# A helical minibinder against a trafficking protein particle complex subunit

The binder covers one face of a long target helix, lined with methionines, aromatic rings and a few small residues, together with the adjoining strands and loops. The target is a trafficking protein particle complex subunit from Endopterygota, possibly a single domain of it, and the binder is a 67-residue protein with four helices. Nothing here has been tested in an assay: the structures and all effects on binding are a model's predictions.

Target sequence: MIYNFYIFDKQGNLLYYQEWTRLKQSGITCEEEAKLMYGMIYSMKSFVNKISPTDIRDGYMHYKTNKNALHILETSSGLKFVMNTDTASTGIKDFMNQFYLKIWLEYVVKNPFCLPEKPITSELFKAKCDEFIKQSTFYGGIKSI

Starting binder: NSSISEEDVEEMSKVFLMMAKSLGLSDDLLDEFEELLKTPEFQEHIRKILKTYGKRLIEFFKDFFNN

The predicted pose of the binder on its target:
């Protein structure tokens, strides 16, 4: 199950946020929570790369805990796509790559009204993002019989 | 408001070590990482991180990895 989704630019500015499930109230604004999320991702990348330099040719990383998983896809331009999921979700790497190709390129990169380094306000992008998640195996916690 | 103490840096260093253990790094890599965390360069980097993102980052990290 995908709980939420962040898009950050290369400077750490929040370009997009969507949430499908919230497990825990934070008591802070969405903007402050996103800043802390980016700070954690930046910190993890900064230190982990020093001691275990993996040749990450596809820009994908994940960090799994006993309760959830954090998935990060970094593009060549320095964008970061960040999904928080449960620990049981598999194939999130391929799903995030398909999001980049099918949703990001089509509805953001090719959209002349999407401004660089500005929050994404396109209702079409929001609808396509929501549809992409909701049509996946990662939405709704539904165990098909 | 943004005064980062020695205790804050030490606490964040413990959080980074906890993160590295949860990622399943080998004992040799964990020893190397623990030594890197003690260097002045990394301690100053931790100060900059906490100054940029706030001391609340320490608890945010703990909540993520201790949940």
């Amino acid at each position: 199950m995908i709980y939420n989704f962040y898009i950050f630019d290369k400077q750490g500015n929040l370009l997009y946020y969507q949430e499908w499930t919230r497990l825990k109230q934070s008591g802070i604004t969405c903007e402050e929570e996103a800043k802390l999320m980016y700070g954690m991702i930046y910190s993890m990348k900064s230190f982990v790369n020093k001691i275990s330099p993996t040749d990450i040719r596809d820009g994908y990383m994940h960090y799994k805990t006993n309760k959830n998983a954090l998935h990060i896809l970094e593009t060549s331009s320095g964008l970061k796509f960040v999904m928080n999921t449960d620990t049981a979700s598999t194939g999130i790497k391929d799903f995030m790559n398909q999001f980049y190709l099918k949703i990001w390129l089509e509805y953001v990169v090719k959209n002349p009204f999407c401004l660089p380094e500005k929050p994404i306000t396109s209702e079409l992008f929001k609808a396509k993002c929501d549809e992409f998640i909701k049509q996946s195996t990662f939405y709704g916690g539904i165990k098909s019989i | 408001n943004s005064s980062i103490s020695e205790e804050d840096v030490e606490e964040m260093s413990k959080v980074f070590l906890m993160m590295a253990k949860s990622l399943g790094l080998s004992d040799d890599l964990l020893d190397e990482f623990e030594e890197l965390l003690k260097t002045p360069e990394f301690q100053e980097h931790i100060r900059k991180i906490l100054k940029t993102y706030g001391k609340r980052l320490i608890e945010f990290f703990k909540d993520f990895f201790n949940n």

At the outset, binder helix 4 lies over target Leu36, Met37 and Met40 and reaches the strands. Helix 3 follows the target from Lys35 to Lys50, while helices 1 and 2 gather around target Met44, Phe47 and Ile51. Each candidate is made from the working design, meaning the best one so far, and is compared with it. Substitutions always refer to the binder.

## Along the long target helix

Leu25Asp + Phe60Lys leaves predicted binding about unchanged and is not kept. In the binder's loop, Asp25 gives up the leucine's contact with target Ile51. On helix 4, Lys60 still lies against target Leu36, Met37 and Met40, although binder Leu57 loses touch with target Leu36. The lysine's long hydrocarbon stem may stand in for much of the ring.

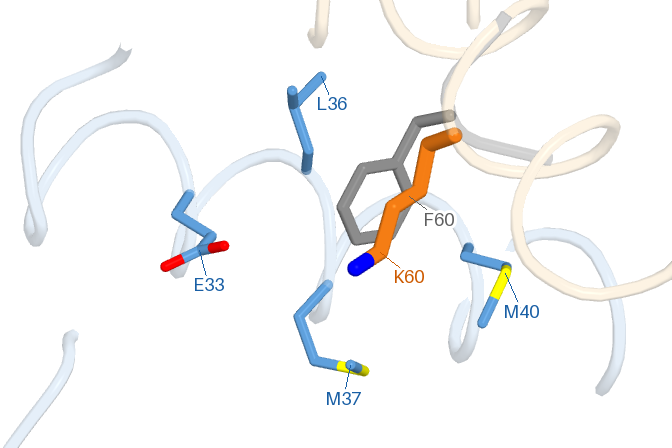
Phe60Lys beside target Glu33, Leu36, Met37 and Met40, with the old side chain gray, the new one orange and target residues blue. Each close-up shows one of several predicted models, with close polar atoms joined by dashes; the discussion ignores those that don't recur across predictions.

His45Lys + Phe61Ile is predicted to improve binding, and the pair enters the working design. On helix 3, His45 touched target Tyr42 and Phe47 and hydrogen-bonded to Ser46; the lysine keeps only Phe47 and sits near the like charge of target Lys50. On helix 4, Ile61 retains target Met40 but lacks the phenylalanine's reach to Ser43 and Met44. Elsewhere, binder Leu25 gains target Ser52 and binder Phe64 gains target Asn68. These mixed changes do not readily explain the improvement, and neither substitution can be credited alone.

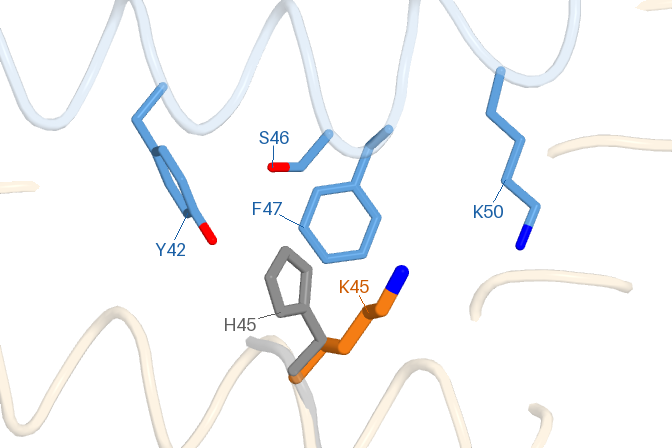
His45Lys with target Tyr42, Ser46, Phe47 and Lys50.

Phe33Leu + Leu57Phe is predicted to bind worse and is set aside. Leu33, on helix 2, holds target Ile51 but loses Phe47. Phe57, on helix 4, meets the same target residues as the leucine did: Leu36, Gly39 and Met40. Helix 1 picks up contacts, while binder Leu25 leaves target Ile51 and Ser52. A bulkier residue at 57 might shift how the binder sits, but the pair does not separate the causes.

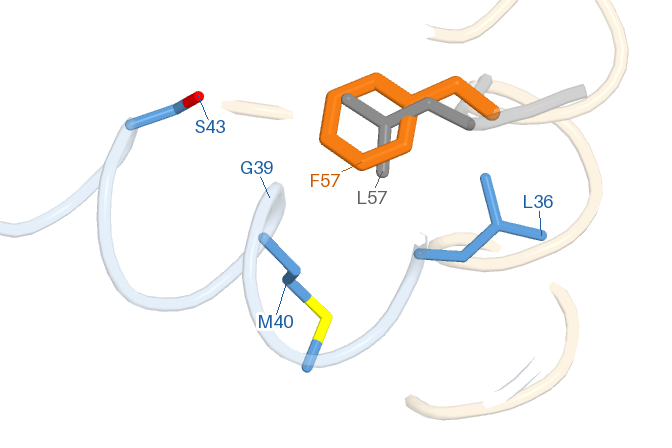
Leu57Phe opposite target Leu36, Gly39, Met40 and Ser43.

With Leu36Ile + Tyr53Trp, predicted binding is essentially unchanged, so the working design stands. Binder position 36, on helix 2, goes from grazing target Ile51 to resting on Lys50. On helix 3, Trp53 preserves the tyrosine's contacts with target Lys35, Tyr38 and Gly39, adds Tyr42, and hydrogen-bonds to the Lys35 backbone. There seems to be room for a larger ring, with no evident reward.

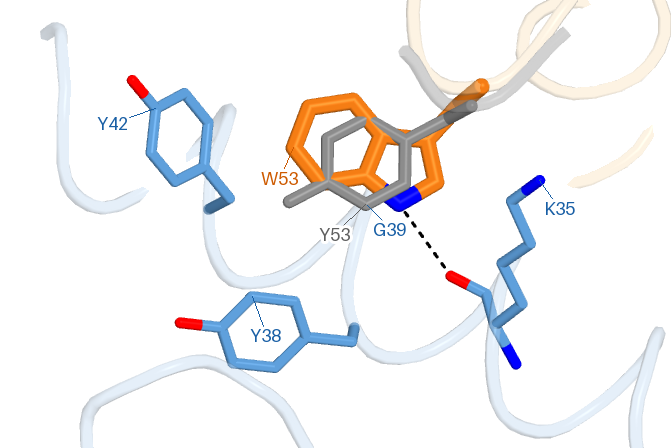
Tyr53Trp among target Lys35, Tyr38, Gly39 and Tyr42.

## The surface around target Gly39 and Met40

Phe60Val is predicted to impair binding severely and is discarded. The phenylalanine spans target Leu36, Met37 and Met40, whereas valine reaches only Leu36. Flexible methionine side chains mould well around a ring, and a short residue probably leaves them poorly covered. Valine's branching near the backbone also suits a helix less well.

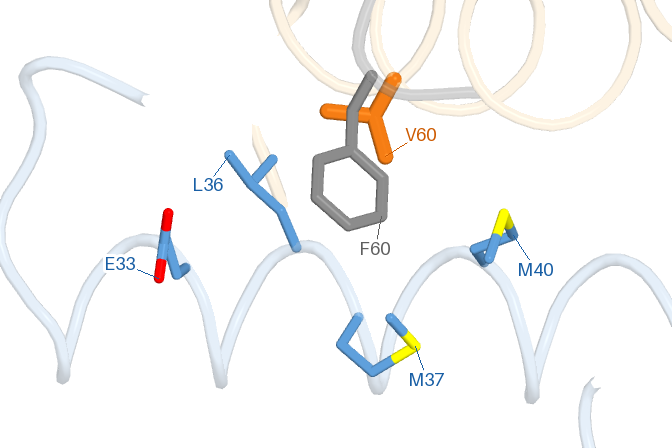
Phe60Val facing target Glu33, Leu36, Met37 and Met40.

Phe60Tyr is predicted to be neutral, and phenylalanine stays. The tyrosine ring covers target Leu36, Met37 and Met40 just as before, and its hydroxyl appears to be tolerated. Taken with the lysine and valine candidates, this suggests that reach across the patch matters more than aromatic character itself.

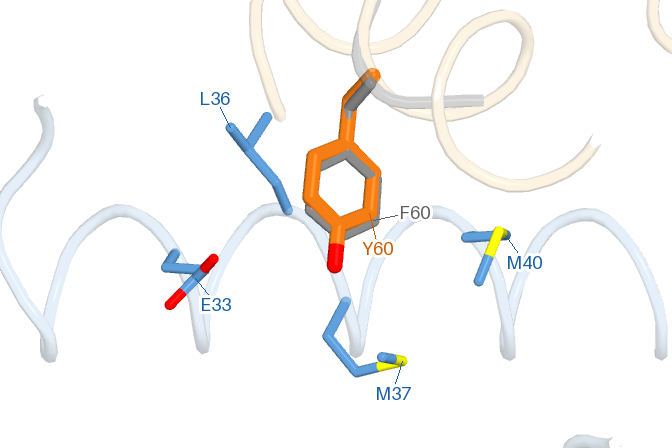
Phe60Tyr next to target Glu33, Leu36, Met37 and Met40.

For Leu25Phe + Tyr53Lys, predicted binding is greatly reduced, and neither substitution is kept. Phe25 extends the loop's contact from target Ile51 and Ser52 to Val48 and Pro53. Lys53, however, retains only target Gly39, losing Lys35 and Tyr38, and the backbone hydrogen bond from binder Thr52 to target Lys35 disappears. Glycine leaves a hollow on a helix that a broad ring can cover, and a lysine here also brings positive charge toward target Lys35. That makes position 53 the likelier cause, though it is not isolated.

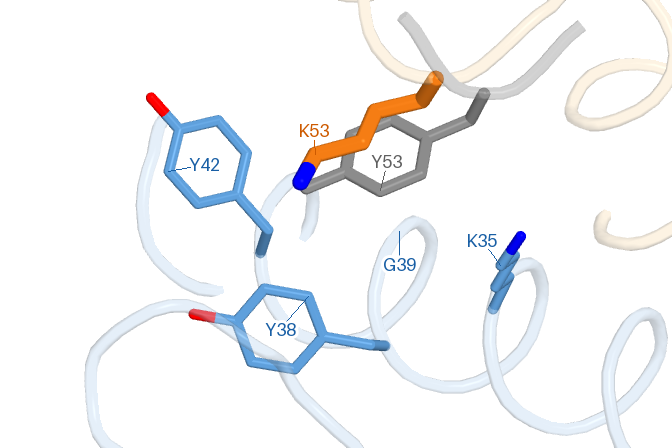
Tyr53Lys with target Lys35, Tyr38, Gly39 and Tyr42.

Leu57Ala is predicted to be strongly deleterious, so leucine remains. It normally fits against target Leu36, Gly39 and Met40, while alanine only brushes Leu36. Nearby, binder Tyr53 also loses target Tyr38. Since the target's glycine offers no side chain, the binder presumably has to supply the volume, and a methyl group is too little.

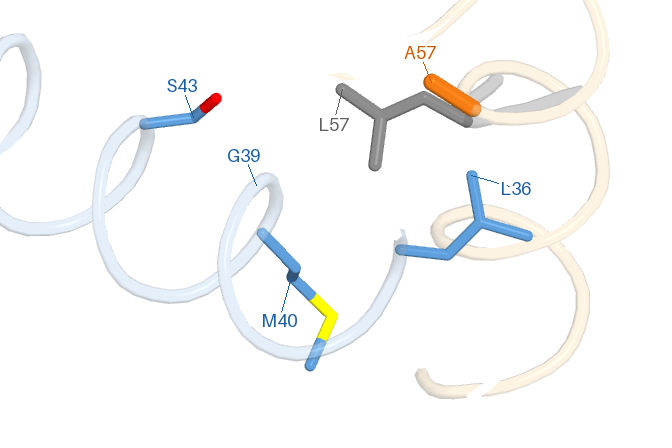
Leu57Ala across from target Leu36, Gly39, Met40 and Ser43.

Phe60Tyr + Asp63Ala is predicted to bind about as well as the working design and is not adopted. Tyr60 again covers target Leu36, Met37 and Met40, this time reaching Glu33 too. Asp63, further along helix 4, had only a glancing contact with target Lys24, and alanine has no stable partner. That possible charge pairing seems to contribute little.

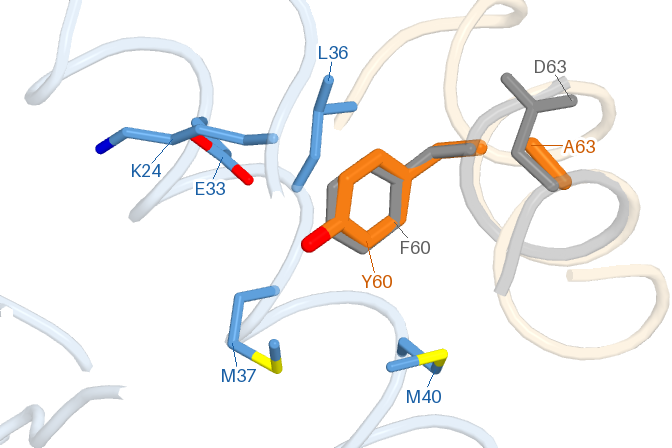
Phe60Tyr + Asp63Ala with target Lys24, Glu33, Leu36, Met37 and Met40.

## Helices 1 and 2 against target Phe47 and Ile51

Phe16Leu is predicted to be beneficial and joins the working design. On helix 1, the phenylalanine touched target Ser43 and Phe47; leucine keeps Phe47 alone. No contact is gained, so the contacts do not account for the result. Target Phe47 is already surrounded by binder side chains, and a smaller hydrophobic residue may simply fit among them more easily.

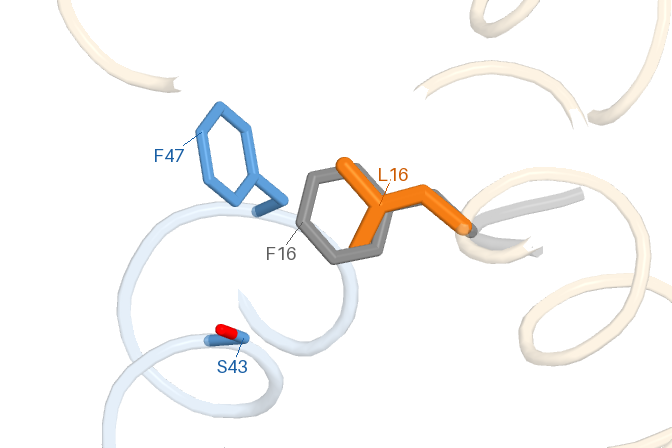
Phe16Leu beside target Ser43 and Phe47.

Leu29Glu + Phe33Leu is predicted to bind better, and both helix 2 substitutions are carried forward. Leu29 scarcely reached target Ile51, whereas Glu29 lies against it and hydrogen-bonds to target Ser52. Glutamate suits such a boundary, with methylenes for the isoleucine and a polar tip for the serine. Leu33 again keeps target Ile51 and loses Phe47. Phe33Leu has now appeared in both a favorable and an unfavorable pair, so its partner or the surrounding design probably decides the outcome; its own effect is unknown.

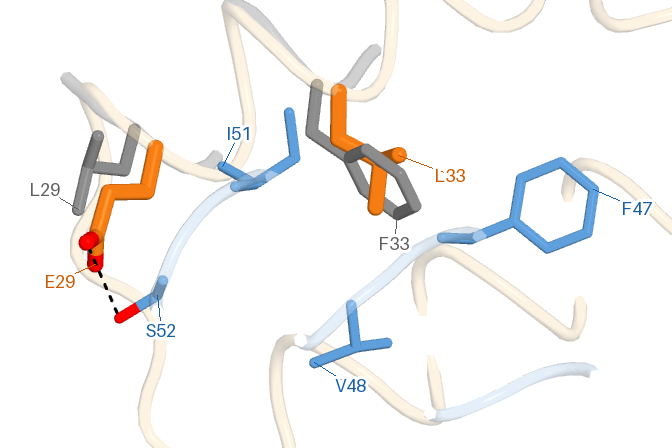
Leu29Glu + Phe33Leu around target Phe47, Val48, Ile51 and Ser52.

## The target strands and both ends of the helix

Phe60Leu + Phe65Leu is predicted to impair binding and is dropped. Leu60 holds target Leu36 and Met40 but misses Met37, consistent with a need for reach. At the end of helix 4, residue 65 trades target Met40 and Thr65 for Tyr63. Binder Phe64 also loses target Asn68, and binder Asn67 loses its backbone hydrogen bond to target Lys67. Helix 4 appears less well seated, though either substitution could be responsible.

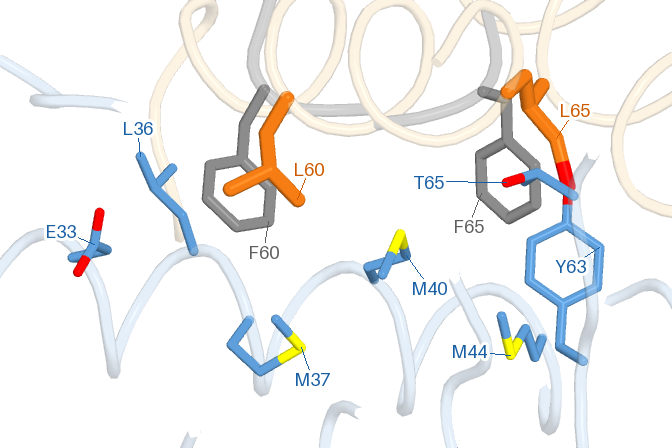
Phe60Leu + Phe65Leu with target Leu36, Met37, Met40, Met44, Tyr63 and Thr65.

Glu29Asp + Tyr53Lys reduces predicted binding, and the working design is retained. Asp29 still touches target Ile51 but, being a methylene shorter, no longer bonds to Serine 52 of the target. Lys53 repeats its earlier pattern: target Gly39 remains, Lys35 and Tyr38 are lost, and binder Thr52 gives up its backbone hydrogen bond. Both candidates containing Lys53 fare poorly, which strengthens the case for a ring there without clearing the aspartate.

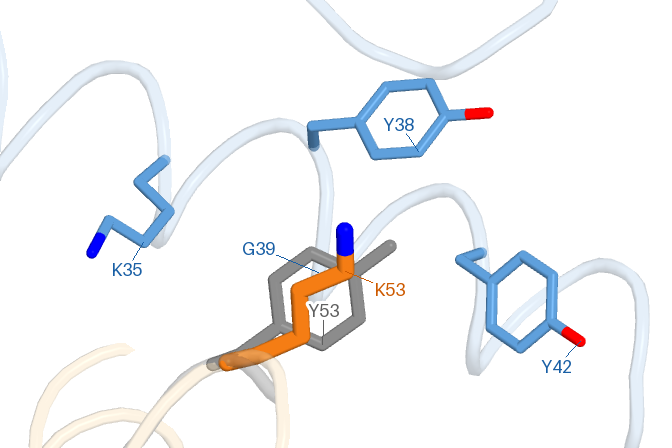
Tyr53Lys against target Lys35, Tyr38, Gly39 and Tyr42.

## Around target Phe47, Glu32 and Thr65

Glu6Gln + Phe42Asn is predicted to be neutral and is not taken up. Position 6, on helix 1, has no lasting contact with the target in either form. On helix 3, Asn42 rests on target Phe47 as the phenylalanine did, while binder Leu23 loses target Met44 and Val48. A large ring at binder position 42 seems dispensable, perhaps because its neighbors cover the same target residue.

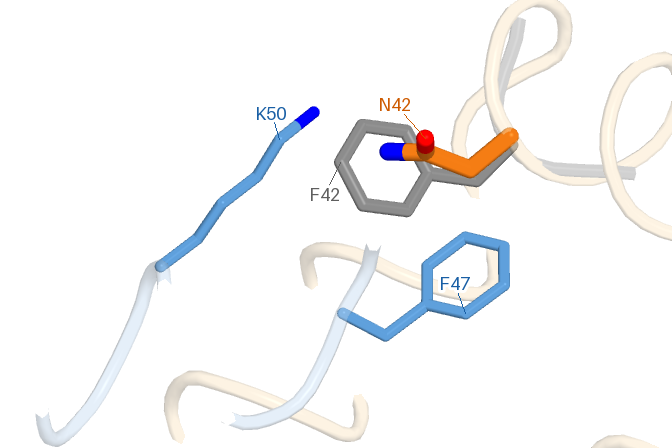
Phe42Asn near target Phe47 and Lys50.

Ser2Pro + Arg56Gly makes little difference to predicted binding, and neither is retained. Residue 2, in the N-terminal loop, has no steady partner on the target before or after. Arg56, on helix 4, forms a salt bridge with target Glu32 and leans on target Leu36; glycine keeps only a faint contact with the latter. Salt bridges at an interface's edge compete with water, which may explain why this one can be spared.

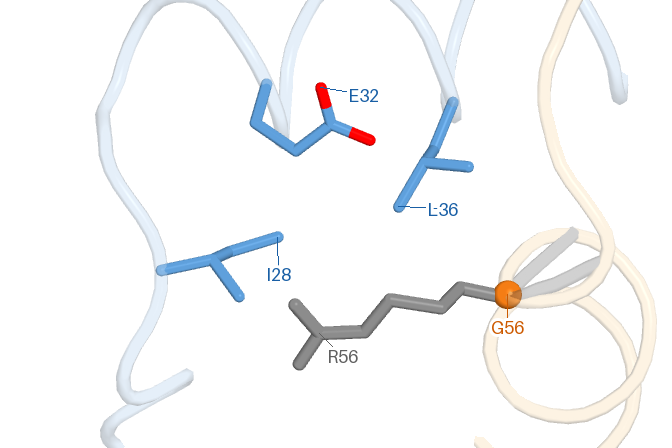
Arg56Gly with target Ile28, Glu32 and Leu36.

Phe42Asn on its own leaves predicted binding about unchanged, and the phenylalanine stays. Contact with target Phe47 persists, and binder Leu23 again parts from target Met44 and Val48. That shift can therefore follow from the asparagine alone, with no clear net cost.

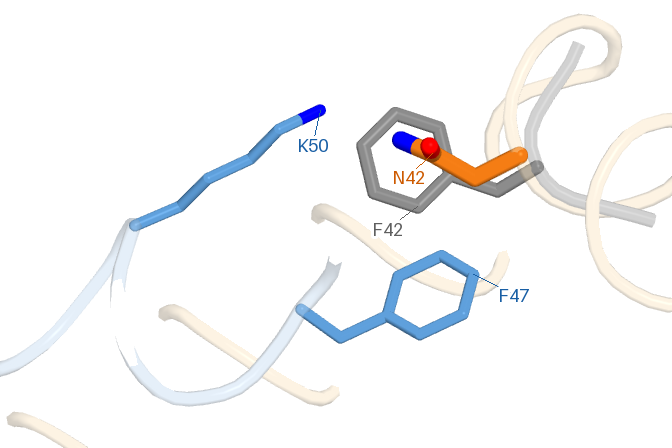
Phe42Asn alongside target Phe47 and Lys50.

Ser22Val + Phe42Asn is predicted to bind much like the working design and does not replace it. On helix 1, Ser22 only skimmed target Lys64, whereas valine settles against Thr65 on the same strand. Asn42 keeps target Phe47, with the same losses at binder Leu23. The new strand contact brings no apparent advantage.

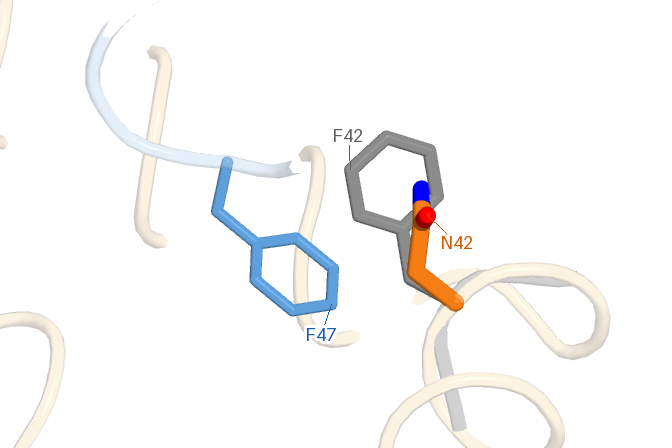
Phe42Asn beside target Phe47.

## The whole interface

The best design of the run carries Phe16Leu + Leu29Glu + Phe33Leu + His45Lys + Phe61Ile. It is predicted to bind far better than the starting binder, and its interface is modelled with confidence.

Final binder: NSSISEEDVEEMSKVLLMMAKSLGLSDDELDELEELLKTPEFQEKIRKILKTYGKRLIEFIKDFFNN

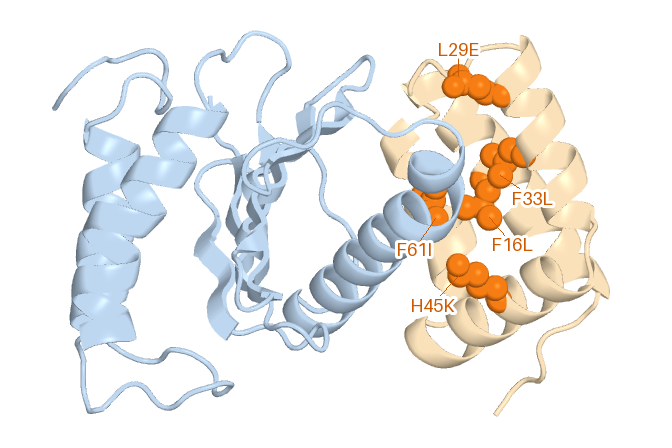
The final complex, with the target pale blue, the binder pale orange and side chains that differ from the start as orange spheres.

The predictions favor substantial side chains over the target's Lys35 to Met40 stretch, with the clearest evidence at binder positions 57 and 60. Position 57 is best served by leucine: alanine is very costly, and phenylalanine appears in an unfavorable pair. Position 60 needs to span target Leu36, Met37 and Met40, as phenylalanine, tyrosine and, in one pair, lysine do. Avoid valine there, and avoid shortening binder Phe60 and Phe65 to leucine together. At position 53, paired substitutions point to tyrosine or tryptophan and away from lysine.

Around target Phe47 and Ile51, the predictions favor moderate hydrophobic bulk, with leucine at binder position 16, and leucine at 33 combined with a glutamate at 29 long enough to bond to target Ser52. Binder Lys45 and Ile61 are supported only as a pair, while positions 42 and 56 look permissive. Extra contacts alone are a poor guide to predicted binding; the firmest lesson is to keep the surface around target Gly39 and its neighboring methionines well covered.